# A nanobody interface on a DUF4129 domain-containing protein

## The target surface

The nanobody covers a mostly helical surface of a DUF4129 domain-containing protein from Thermus tengchongensis, along with the proline-rich tail that ends the target chain. All binding outcomes here, like the structures behind them, come from computation and have not been measured.

Target sequence: MPSPEAHRTRALRDAGLAEGLAREAPEWATVLLAHAAHHLLLGWTFARAGEDPFPESYEAAYRRMKQAGVPRRARKIHRELTRLAWKARYLCPSEEEAKALHQQAQALWEEPLGVLPPP

Starting nanobody: QVQLQESGGGLVQAGGSLRLSCAASGRTFSLFSFGWFRQAPGKEREFVATISANGDSTYYTDSVKGRFTISRDNAKNTVYLQMNSLKPDDTAVYYCAALFGWVLDPTRPTNYDYWGQGTQVTVSS

Predicted structure:
């Protein structure tokens, strides 16, 4: 199983990829920001509470994050980023709609994950 | 991509004070934890201080506790190391380092993703 820090490293990589795609493919940048947030919070969760049993869905992961003490603000951001990413992947947004989704995701990404205490 | 630039080093008499600054470029400063490390001639780079991304957790190596204070200013994208009661043994090149989010052991240099070029601090008796 990947270490908690491996999830953190993946989050950094996904955020970097999102930055590189923001102009050309804002819908995919949105998906990558949601993945970055997921990995950052999941790794933090595993660092505090262990990875067993491994969550096999986003809803199971969300429950584990809550039980491990991930702050409410960070969990709300995770849910909202996930919702934006779902729209980006499945609703075939226009170019303008994809840019708007990405602007919303970027704003969410920049704010409350910084309130996450050390695990 | 994050770039780090230290400043504020120099020559100071024992017992004096210096304030080091680390300017970070990039749009997500608030997502990074930061550390200060130092390297004296002939020695390995050693941990000095760390501050968490949320600013609420700090930790110091024993030899600087009570004398050094790490802080961050998210509005200026800057991390500081206030160094008081300086001793000749504090002479070193000081490096600012950033790590994304969190790690289990922020005292290990290998856990940091980005590094500055370093600033020389020289403490004379």
């Amino acid at each position: 199983m990947p270490s908690p820090e491996a999830h953190r490293t993946r989050a950094l990589r996904d955020a970097g990829l999102a930055e590189g795609l923001a102009r050309e493919a804002p819908e995919w940048a949105t998906v990558l920001l949601a993945h970055a947030a997921h990995h950052l919070l999941l790794g933090w969760t595993f660092a505090r509470a262990g990875e067993d049993p491994f969550p096999e869905s986003y809803e199971a992961a969300y429950r584990r994050m809550k039980q491990a003490g991930v702050p409410r603000r960070a969990r709300k951001i995770h849910r909202e980023l996930t919702r934006l990413a779902w729209k980006a992947r499945y609703l075939c947004p226009s170019e303008e709609e994809a840019k708007a989704l990405h602007q919303q995701a970027q704003a969410l990404w920049e704010e409350p994950l910084g309130v996450l205490p050390p695990p | 991509q994050v770039q780090l630039q230290e400043s504020g080093g120099g020559l100071v008499q024992a017992g004096g004070s210096l304030r080091l600054s680390c300017a970070a470029s990039g749009r997500t400063f608030s997502l990074f934890s930061f550390g200060w490390f130092r390297q004296a001639p002939g020695k390995e780079r050693e941990f000095v201080a760390t501050i968490s991304a949320n600013g609420d957790s700090t930790y110091y190596t024993d030899s600087v506790k009570g004398r050094f204070t790490i802080s961050r200013d998210n509005a200026k994208n800057t991390v500081y190391l206030q160094m008081n009661s300086l001793k000749p043994d504090d002479t070193a090149v000081y490096y600012c380092a950033a790590l994304f989010g969190w790690v289990l052991d922020p005292t290990r240099p290998t856990n940091y993703d980005y590094w500055g070029q370093g600033t020389q601090v020289t403490v004379s008796s």

Numbering runs sequentially along each chain, not by an antibody scheme. Substituted residues always belong to the binder, and the residues they touch belong to the target. Each round modifies the reference, the best design so far, and is compared with it.

## CDR1 and CDR3 at the helical face

Round 1 changes Leu31 to Ile and Phe100 to Leu. In CDR1, Leu31 rests against Trp109 and Leu113. In CDR3, Phe100 contacts Ala11, Leu12, Leu40 and Trp109, while its backbone hydrogen-bonds to Arg8. The variant ranks far worse and cannot be placed reliably on the target, so no contacts explain why such conservative substitutions do poorly.

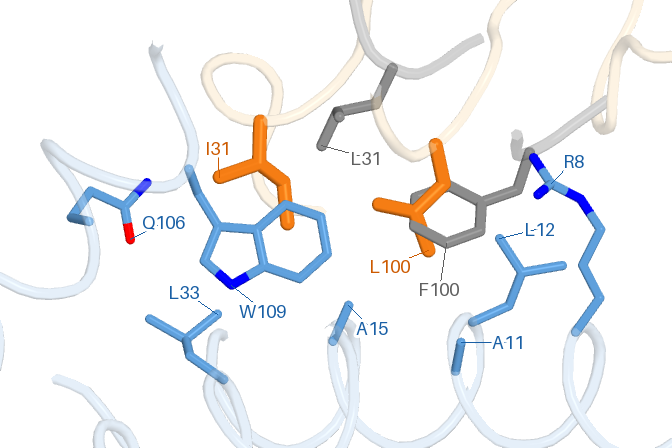
Phe100 to Leu and Leu31 to Ile near the target's Arg8, Leu12 and Trp109, with old side chains gray, new ones orange and target residues blue. In every panel, a dashed line is a polar contact in that particular model; some don't hold up in repeat predictions, and the text doesn't count them.

Round 2 tries Leu31 to Met and Phe100 to Trp at the same hydrophobic patch. Predicted binding is weaker. Met31 keeps Leu113 but loses Trp109, and Trp100 loses Ala11, although the binder's Leu104 gains Ala47. The new shapes probably fit the patch less closely.

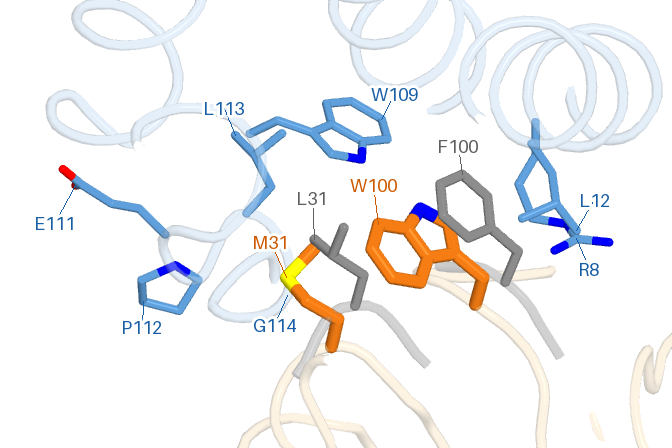
Phe100 to Trp and Leu31 to Met beside the target's Leu12, Trp109 and Leu113.

## CDR2, CDR3 and the target's tail

Round 3 pairs Ser57 to Arg with Asn111 to Asp. Ser57, in CDR2, lies against Pro118, and Asn111, in CDR3, only grazes Arg8. This design ranks lower. Arg57 merely brushes Pro117 and Pro118, and Asp111 makes no salt bridge with Arg8. The binder's Ser52 also loses Pro118, and its Val103 loses Arg8. A long, charged side chain may be a poor partner for the prolines.

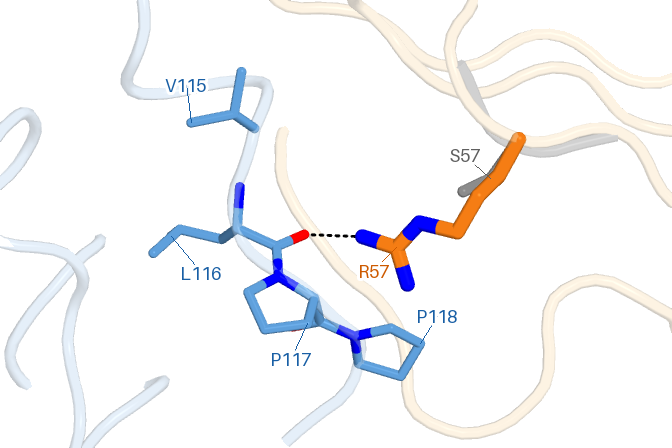
Ser57 to Arg near the target's Pro117 and Pro118, with the old binder laid onto the new pose.

Round 4 makes the substitutions Ala53 to Leu, Asn54 to Ser, Ser57 to His and Val103 to Pro. Ala53 has no lasting contact, while Asn54 meets Val115, Ser57 meets Pro118 and Val103 meets Arg8. Predicted affinity is much lower, and no dependable pose emerges. Crowding in CDR2 or a proline-distorted CDR3 could be responsible.

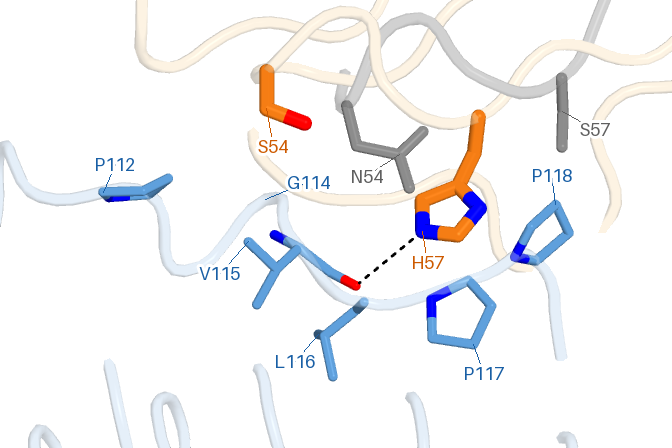
Asn54 to Ser and Ser57 to His along the target's Val115, Pro117 and Pro118.

Round 5 combines Asn54 to Thr, Phe100 to Leu, Leu104 to Gln and Asp113 to Leu. Asn54 contacts Val115, and Phe100 fills the patch by Leu12 and Trp109. Leu104 lies against Glu5 and hydrogen-bonds to it through the backbone, while Asp113 touches Leu12 and forms a salt bridge with Arg8. The result ranks far lower, with its placement uncertain. Leucine cannot make that salt bridge, which is one possible cause.

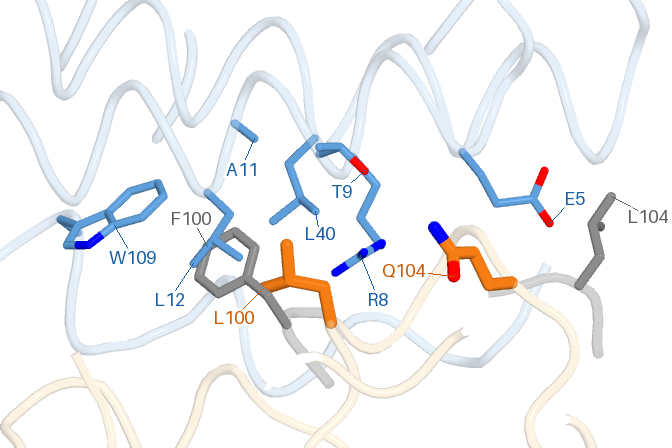
Phe100 to Leu and Leu104 to Gln, laid onto the earlier pose near the target's Glu5, Arg8 and Leu12.

Round 6 changes Ser52 to Asn and Trp102 to Gln. Ser52 contacts Pro118. Trp102 nestles among Pro4, Glu5, Arg8, Leu40, Gly43, Trp44, Ala47 and Pro119, and hydrogen-bonds to the backbone of Leu40. Predicted binding is far weaker, with no convincing pose. Glutamine lacks the broad ring that fills this pocket, a likely cause, though Asn52 may contribute. The starting design remains the reference.

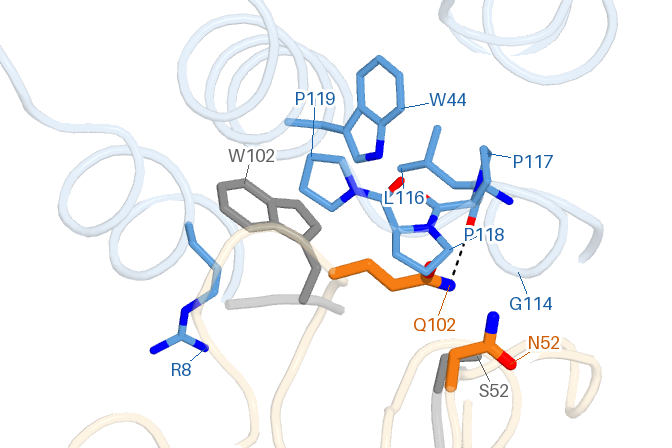
Trp102 to Gln and Ser52 to Asn by the target's Arg8, Trp44, Pro118 and Pro119.

## Around the target's Leu12 and Trp109

Round 7 brings together Ser30 to Gly, Leu31 to Ile, Phe100 to Leu and Tyr114 to Phe. Ser30 hydrogen-bonds to the backbone of Glu110, Leu31 and Phe100 share Trp109, and the binder's Tyr114 skims Leu12. The design ranks better and becomes the reference, carrying all these substitutions forward. Gly30 gives up the hydrogen bond, Ile31 adds Leu40 as Leu100 lets go of it, and Phe114 settles against Leu12. Ile31 and Leu100 are the pair from round 1, so the difference lies with Gly30, Phe114 or both. Glycine may let CDR1 adjust, and losing the tyrosine hydroxyl may suit the nonpolar Leu12.

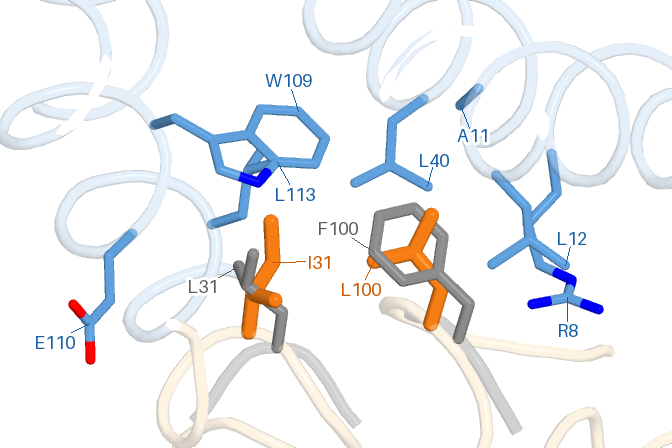
Phe100 to Leu and Leu31 to Ile among the target's Leu12, Leu40, Trp109 and Leu113.

Round 8 tests Phe29 to Tyr with Leu100 to Phe. Phe29 has no stable target contact, while Leu100 touches Ala11, Leu12 and Trp109 and keeps the backbone hydrogen bond to Arg8. Predicted affinity is lower. Tyr29 also stays clear of the target, Phe100 adds Ala15 and Leu40, and the binder's Arg27 gains Gln106. These added contacts do not explain the decline.

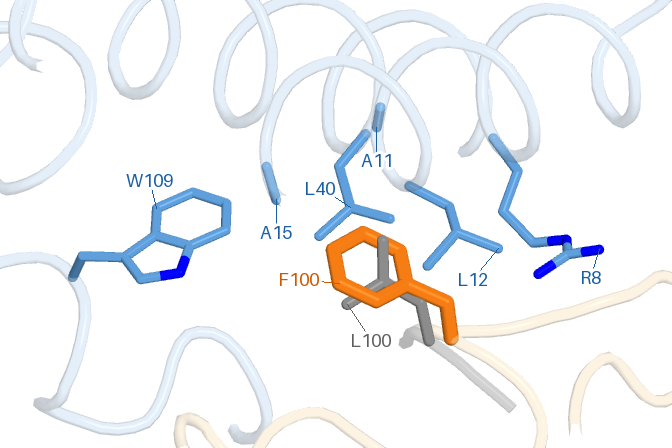
Leu100 to Phe by the target's Ala11, Leu12, Ala15, Leu40 and Trp109.

Round 9 introduces Ala53 to Val, Trp102 to Arg, Val103 to Glu and Asn111 to Lys. Ala53 grazes the target's Gly114, Trp102 occupies its pocket, Val103 leans on Arg8, and Asn111 brushes it. The variant ranks much worse and has no trustworthy pose. Arginine probably suits the largely nonpolar pocket poorly, especially beside the target's positive Arg8, but the other substitutions may share the blame.

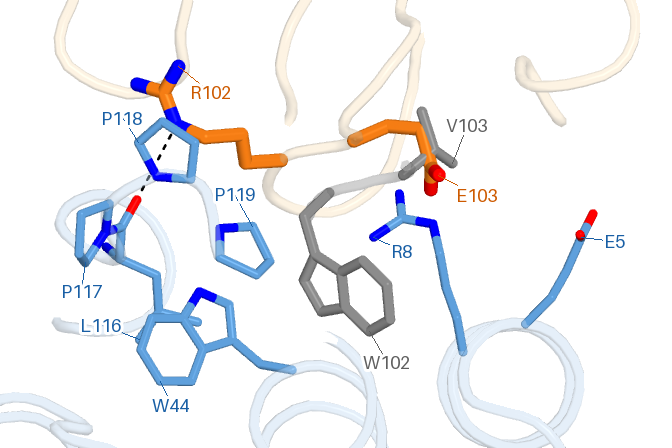
Trp102 to Arg and Val103 to Glu near the target's Glu5, Arg8, Trp44 and Pro119.

Round 10 changes Gly30 to Asn, Ser52 to Pro, Asn54 to Arg and Leu100 to Glu. Gly30 lightly touches Glu110 and Gly114, and Ser52 contacts Pro118. Asn54 rests on Val115 and shares a backbone hydrogen bond with Gly114, while Leu100 sits in the hydrophobic patch. Predicted binding is much weaker. The binder adopts a different pose, with Pro52 against Glu5, Arg54 grazing Ser3, and neither Asn30 nor Glu100 holding a contact. The cost of burying a charge at position 100 may help displace it.

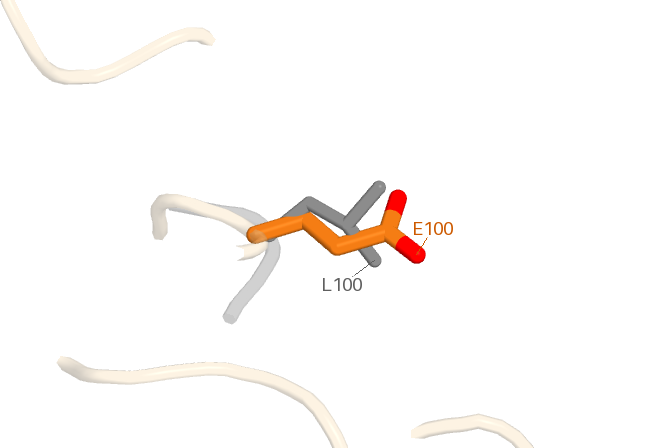
Leu100 to Glu, with the old binder laid onto the new pose and no target residue near enough to draw.

Round 11 pairs Ser52 to Gly, at the Pro118 contact, with Leu100 to Phe, in the patch by Leu12 and Trp109. It ranks lower. Phe100 again adds Ala15 and Leu40, and the binder's Arg27 gains Gln106, but Gly52 loses Pro118. Position 52 may need a side chain to reach the proline, although Phe100 could also account for the result.

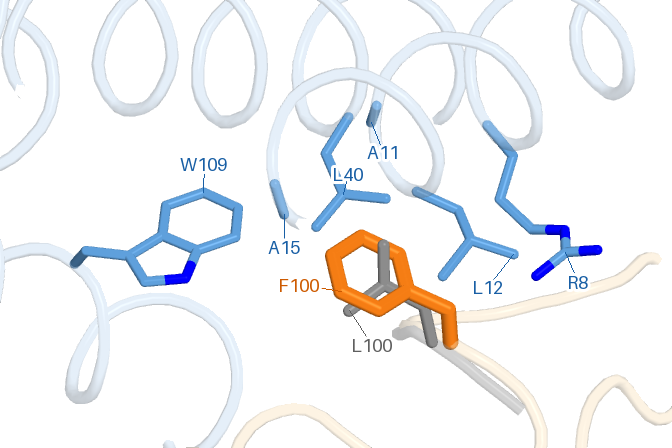
Leu100 to Phe facing the target's Leu12, Ala15, Leu40 and Trp109.

Round 12 combines Arg27 to Asn, Phe29 to Arg, Leu100 to Phe and Leu104 to Arg. Arg27 skims Gln106 and Glu110, Phe29 has no steady partner, Leu100 lies in its patch, and Leu104 brushes Glu5, Ala47 and Pro119. Predicted affinity is far lower, and the pose is unresolved. Phe29 may support CDR1 from within, a role arginine would fill poorly, but no single cause can be separated out.

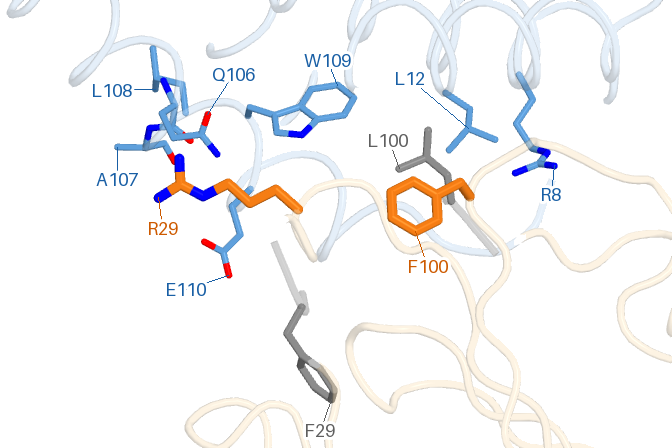
Leu100 to Phe and Phe29 to Arg, laid onto the earlier pose near the target's Leu12, Gln106 and Trp109.

## The rim at the target's Pro118, Arg8 and Glu110

Round 13 changes Ser52 to Ala and Val103 to Ala, where the old side chains contact Pro118 and Arg8 respectively. Predicted binding is stronger, and this design becomes the reference. Ala52 keeps Pro118, Ala103 loses Arg8, and the binder's Trp102 loses Ala47. A methyl group may suit the proline ring better than a hydroxyl-bearing side chain, though the contacts alone do not explain the gain.

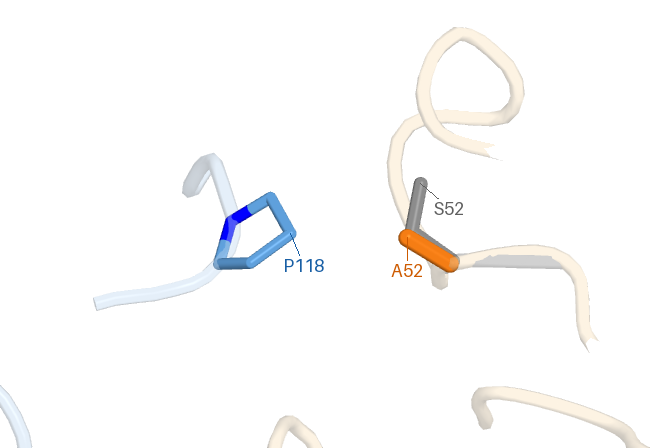
Ser52 to Ala against the target's Pro118.

Round 14 makes the substitutions Thr28 to Ala and Asn111 to Ser. Thr28, in CDR1, lies against Glu110, and Asn111 only just reaches Arg8. The variant ranks higher and is the new reference. Both smaller residues keep the same contacts, so the reason for the improvement is unclear.

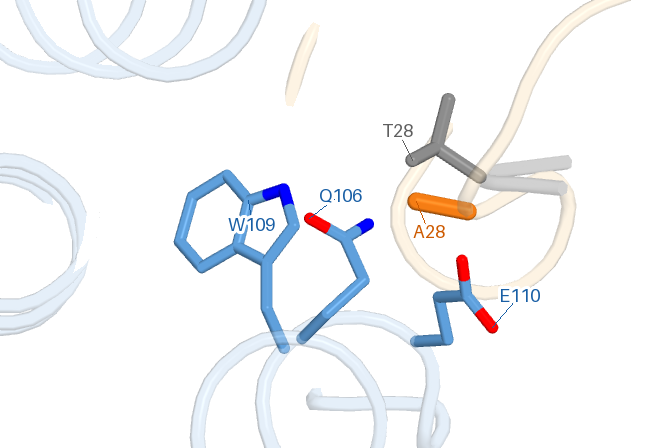
Thr28 to Ala near the target's Gln106, Trp109 and Glu110.

## CDR3 along the target's first helix

Round 15 tries Leu100 to Ser and Leu104 to Val. In this reference, Leu100 contacts Ala11, Leu12, Leu40 and Trp109, and Leu104 contacts Glu5. The design ranks far worse, with no reliable placement. Small, polar serine probably leaves the hydrophobic patch uncovered, and the shorter valine may add to the loss.

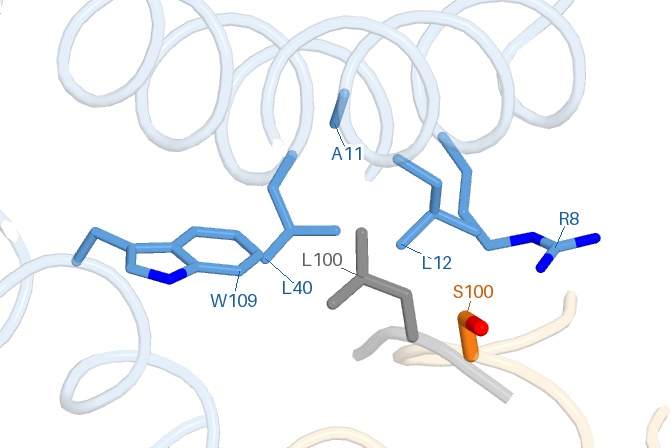
Leu100 to Ser by the target's Ala11, Leu12, Leu40 and Trp109.

Round 16 pairs Gly30 to Pro with Leu100 to Phe. Gly30 grazes the target's Gly114, and Leu100 fills its patch. Predicted affinity is much lower. Pro30 brushes Glu110, Glu111 and Val115, and Phe100 adds Ala15. The binder's framework residue Gln1 loses Ala15, Gly16 and its hydrogen bond to the backbone of Leu12. The drop exceeds those with Phe100 in rounds 8 and 11, suggesting that rigid proline suits CDR1 poorly here.

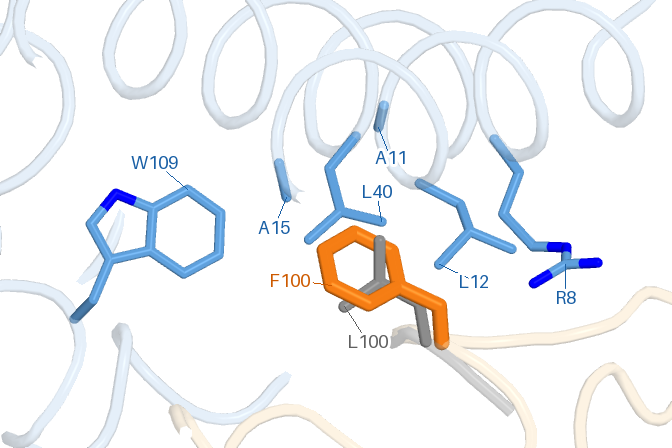
Leu100 to Phe near the target's Arg8, Leu12, Ala15 and Trp109.

Round 17 restores starting residues with Leu100 to Phe and Ala103 to Val. Leu100 sits against Leu12 and its neighbors, while Ala103 skims Pro119. The result ranks worse. Phe100 reaches Ala15, Val103 regains Arg8 and the binder's Trp102 regains Ala47, but its Gln1 loses Ala15 and its Ala28 loses Glu110. The extra bulk may shift the binder enough to loosen these outer contacts.

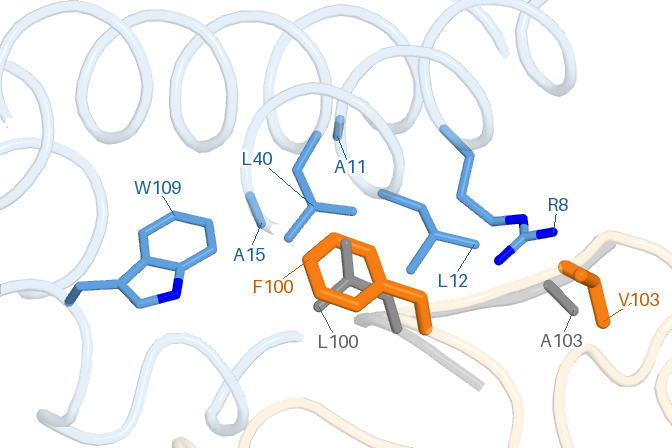
Leu100 to Phe, from the pair with Ala103 to Val, among the target's Leu12, Ala15 and Trp109.

Round 18 changes Leu99 to Val and Leu104 to Tyr in CDR3. Leu99 barely reaches Arg8, and Leu104 rests on Glu5. Predicted binding is far weaker. Val99 now contacts Arg8, and Tyr104 trades Glu5 for Ala47. The binder's Trp102 also gains Ala47, while its Gln1 loses Ala15. Either substitution may reshape the loop unfavorably.

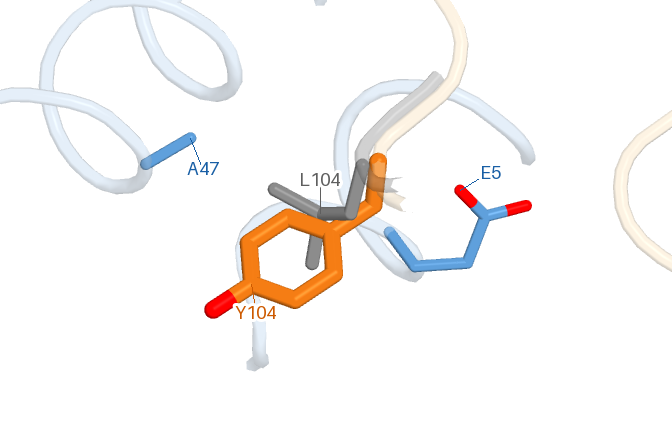
Leu104 to Tyr with the target's Glu5 and Ala47.

## The whole interface

The best design comes from round 14. It ranks far better than the start, and its interface is predicted with confidence. It carries Ala28, Gly30, Ile31, Ala52, Leu100, Ala103, Ser111 and Phe114.

Final nanobody: QVQLQESGGGLVQAGGSLRLSCAASGRAFGIFSFGWFRQAPGKEREFVATIAANGDSTYYTDSVKGRFTISRDNAKNTVYLQMNSLKPDDTAVYYCAALLGWALDPTRPTSYDFWGQGTQVTVSS

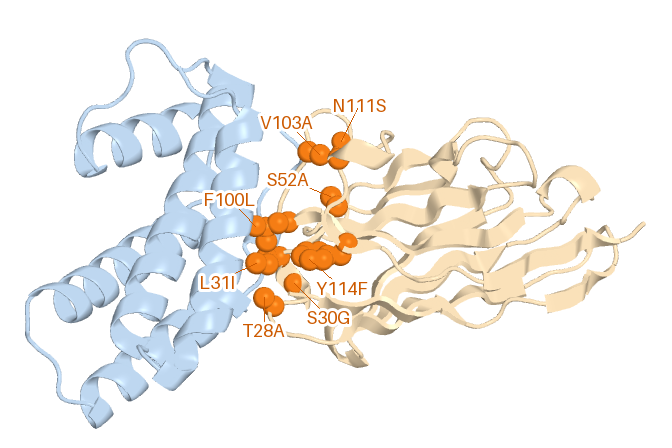
The final complex, with the target pale blue, the binder pale orange and side chains that differ from the start as orange spheres.

Because every round changes several residues, preferences at single positions remain inferences. The predictions favor a hydrophobic center, with the binder's Trp102 in the pocket by the target's Leu40 and Trp44. Beside it, the binder's Ile31, Leu100 and Phe114 together cover the target's Leu12, Trp109 and Leu113. Once Gly30 and Phe114 are present, every variant restoring Phe100 ranks lower, even where the ring touches more of the target.

Around that center, the predictions favor keeping the salt bridges from the binder's Asp113 to the target's Arg8 and from its Arg27 to Glu110. They also favor the binder's Asn54 along the target's Gly114 and Val115, and its Leu104 against Glu5. Small side chains suit binder positions 52 and 57, which face Pro118, and rim positions 28, 30, 103 and 111. The predictions disfavor polar or charged replacements at 100 and 102, bulk against the target's prolines, and designs that bring proline into the binding loops.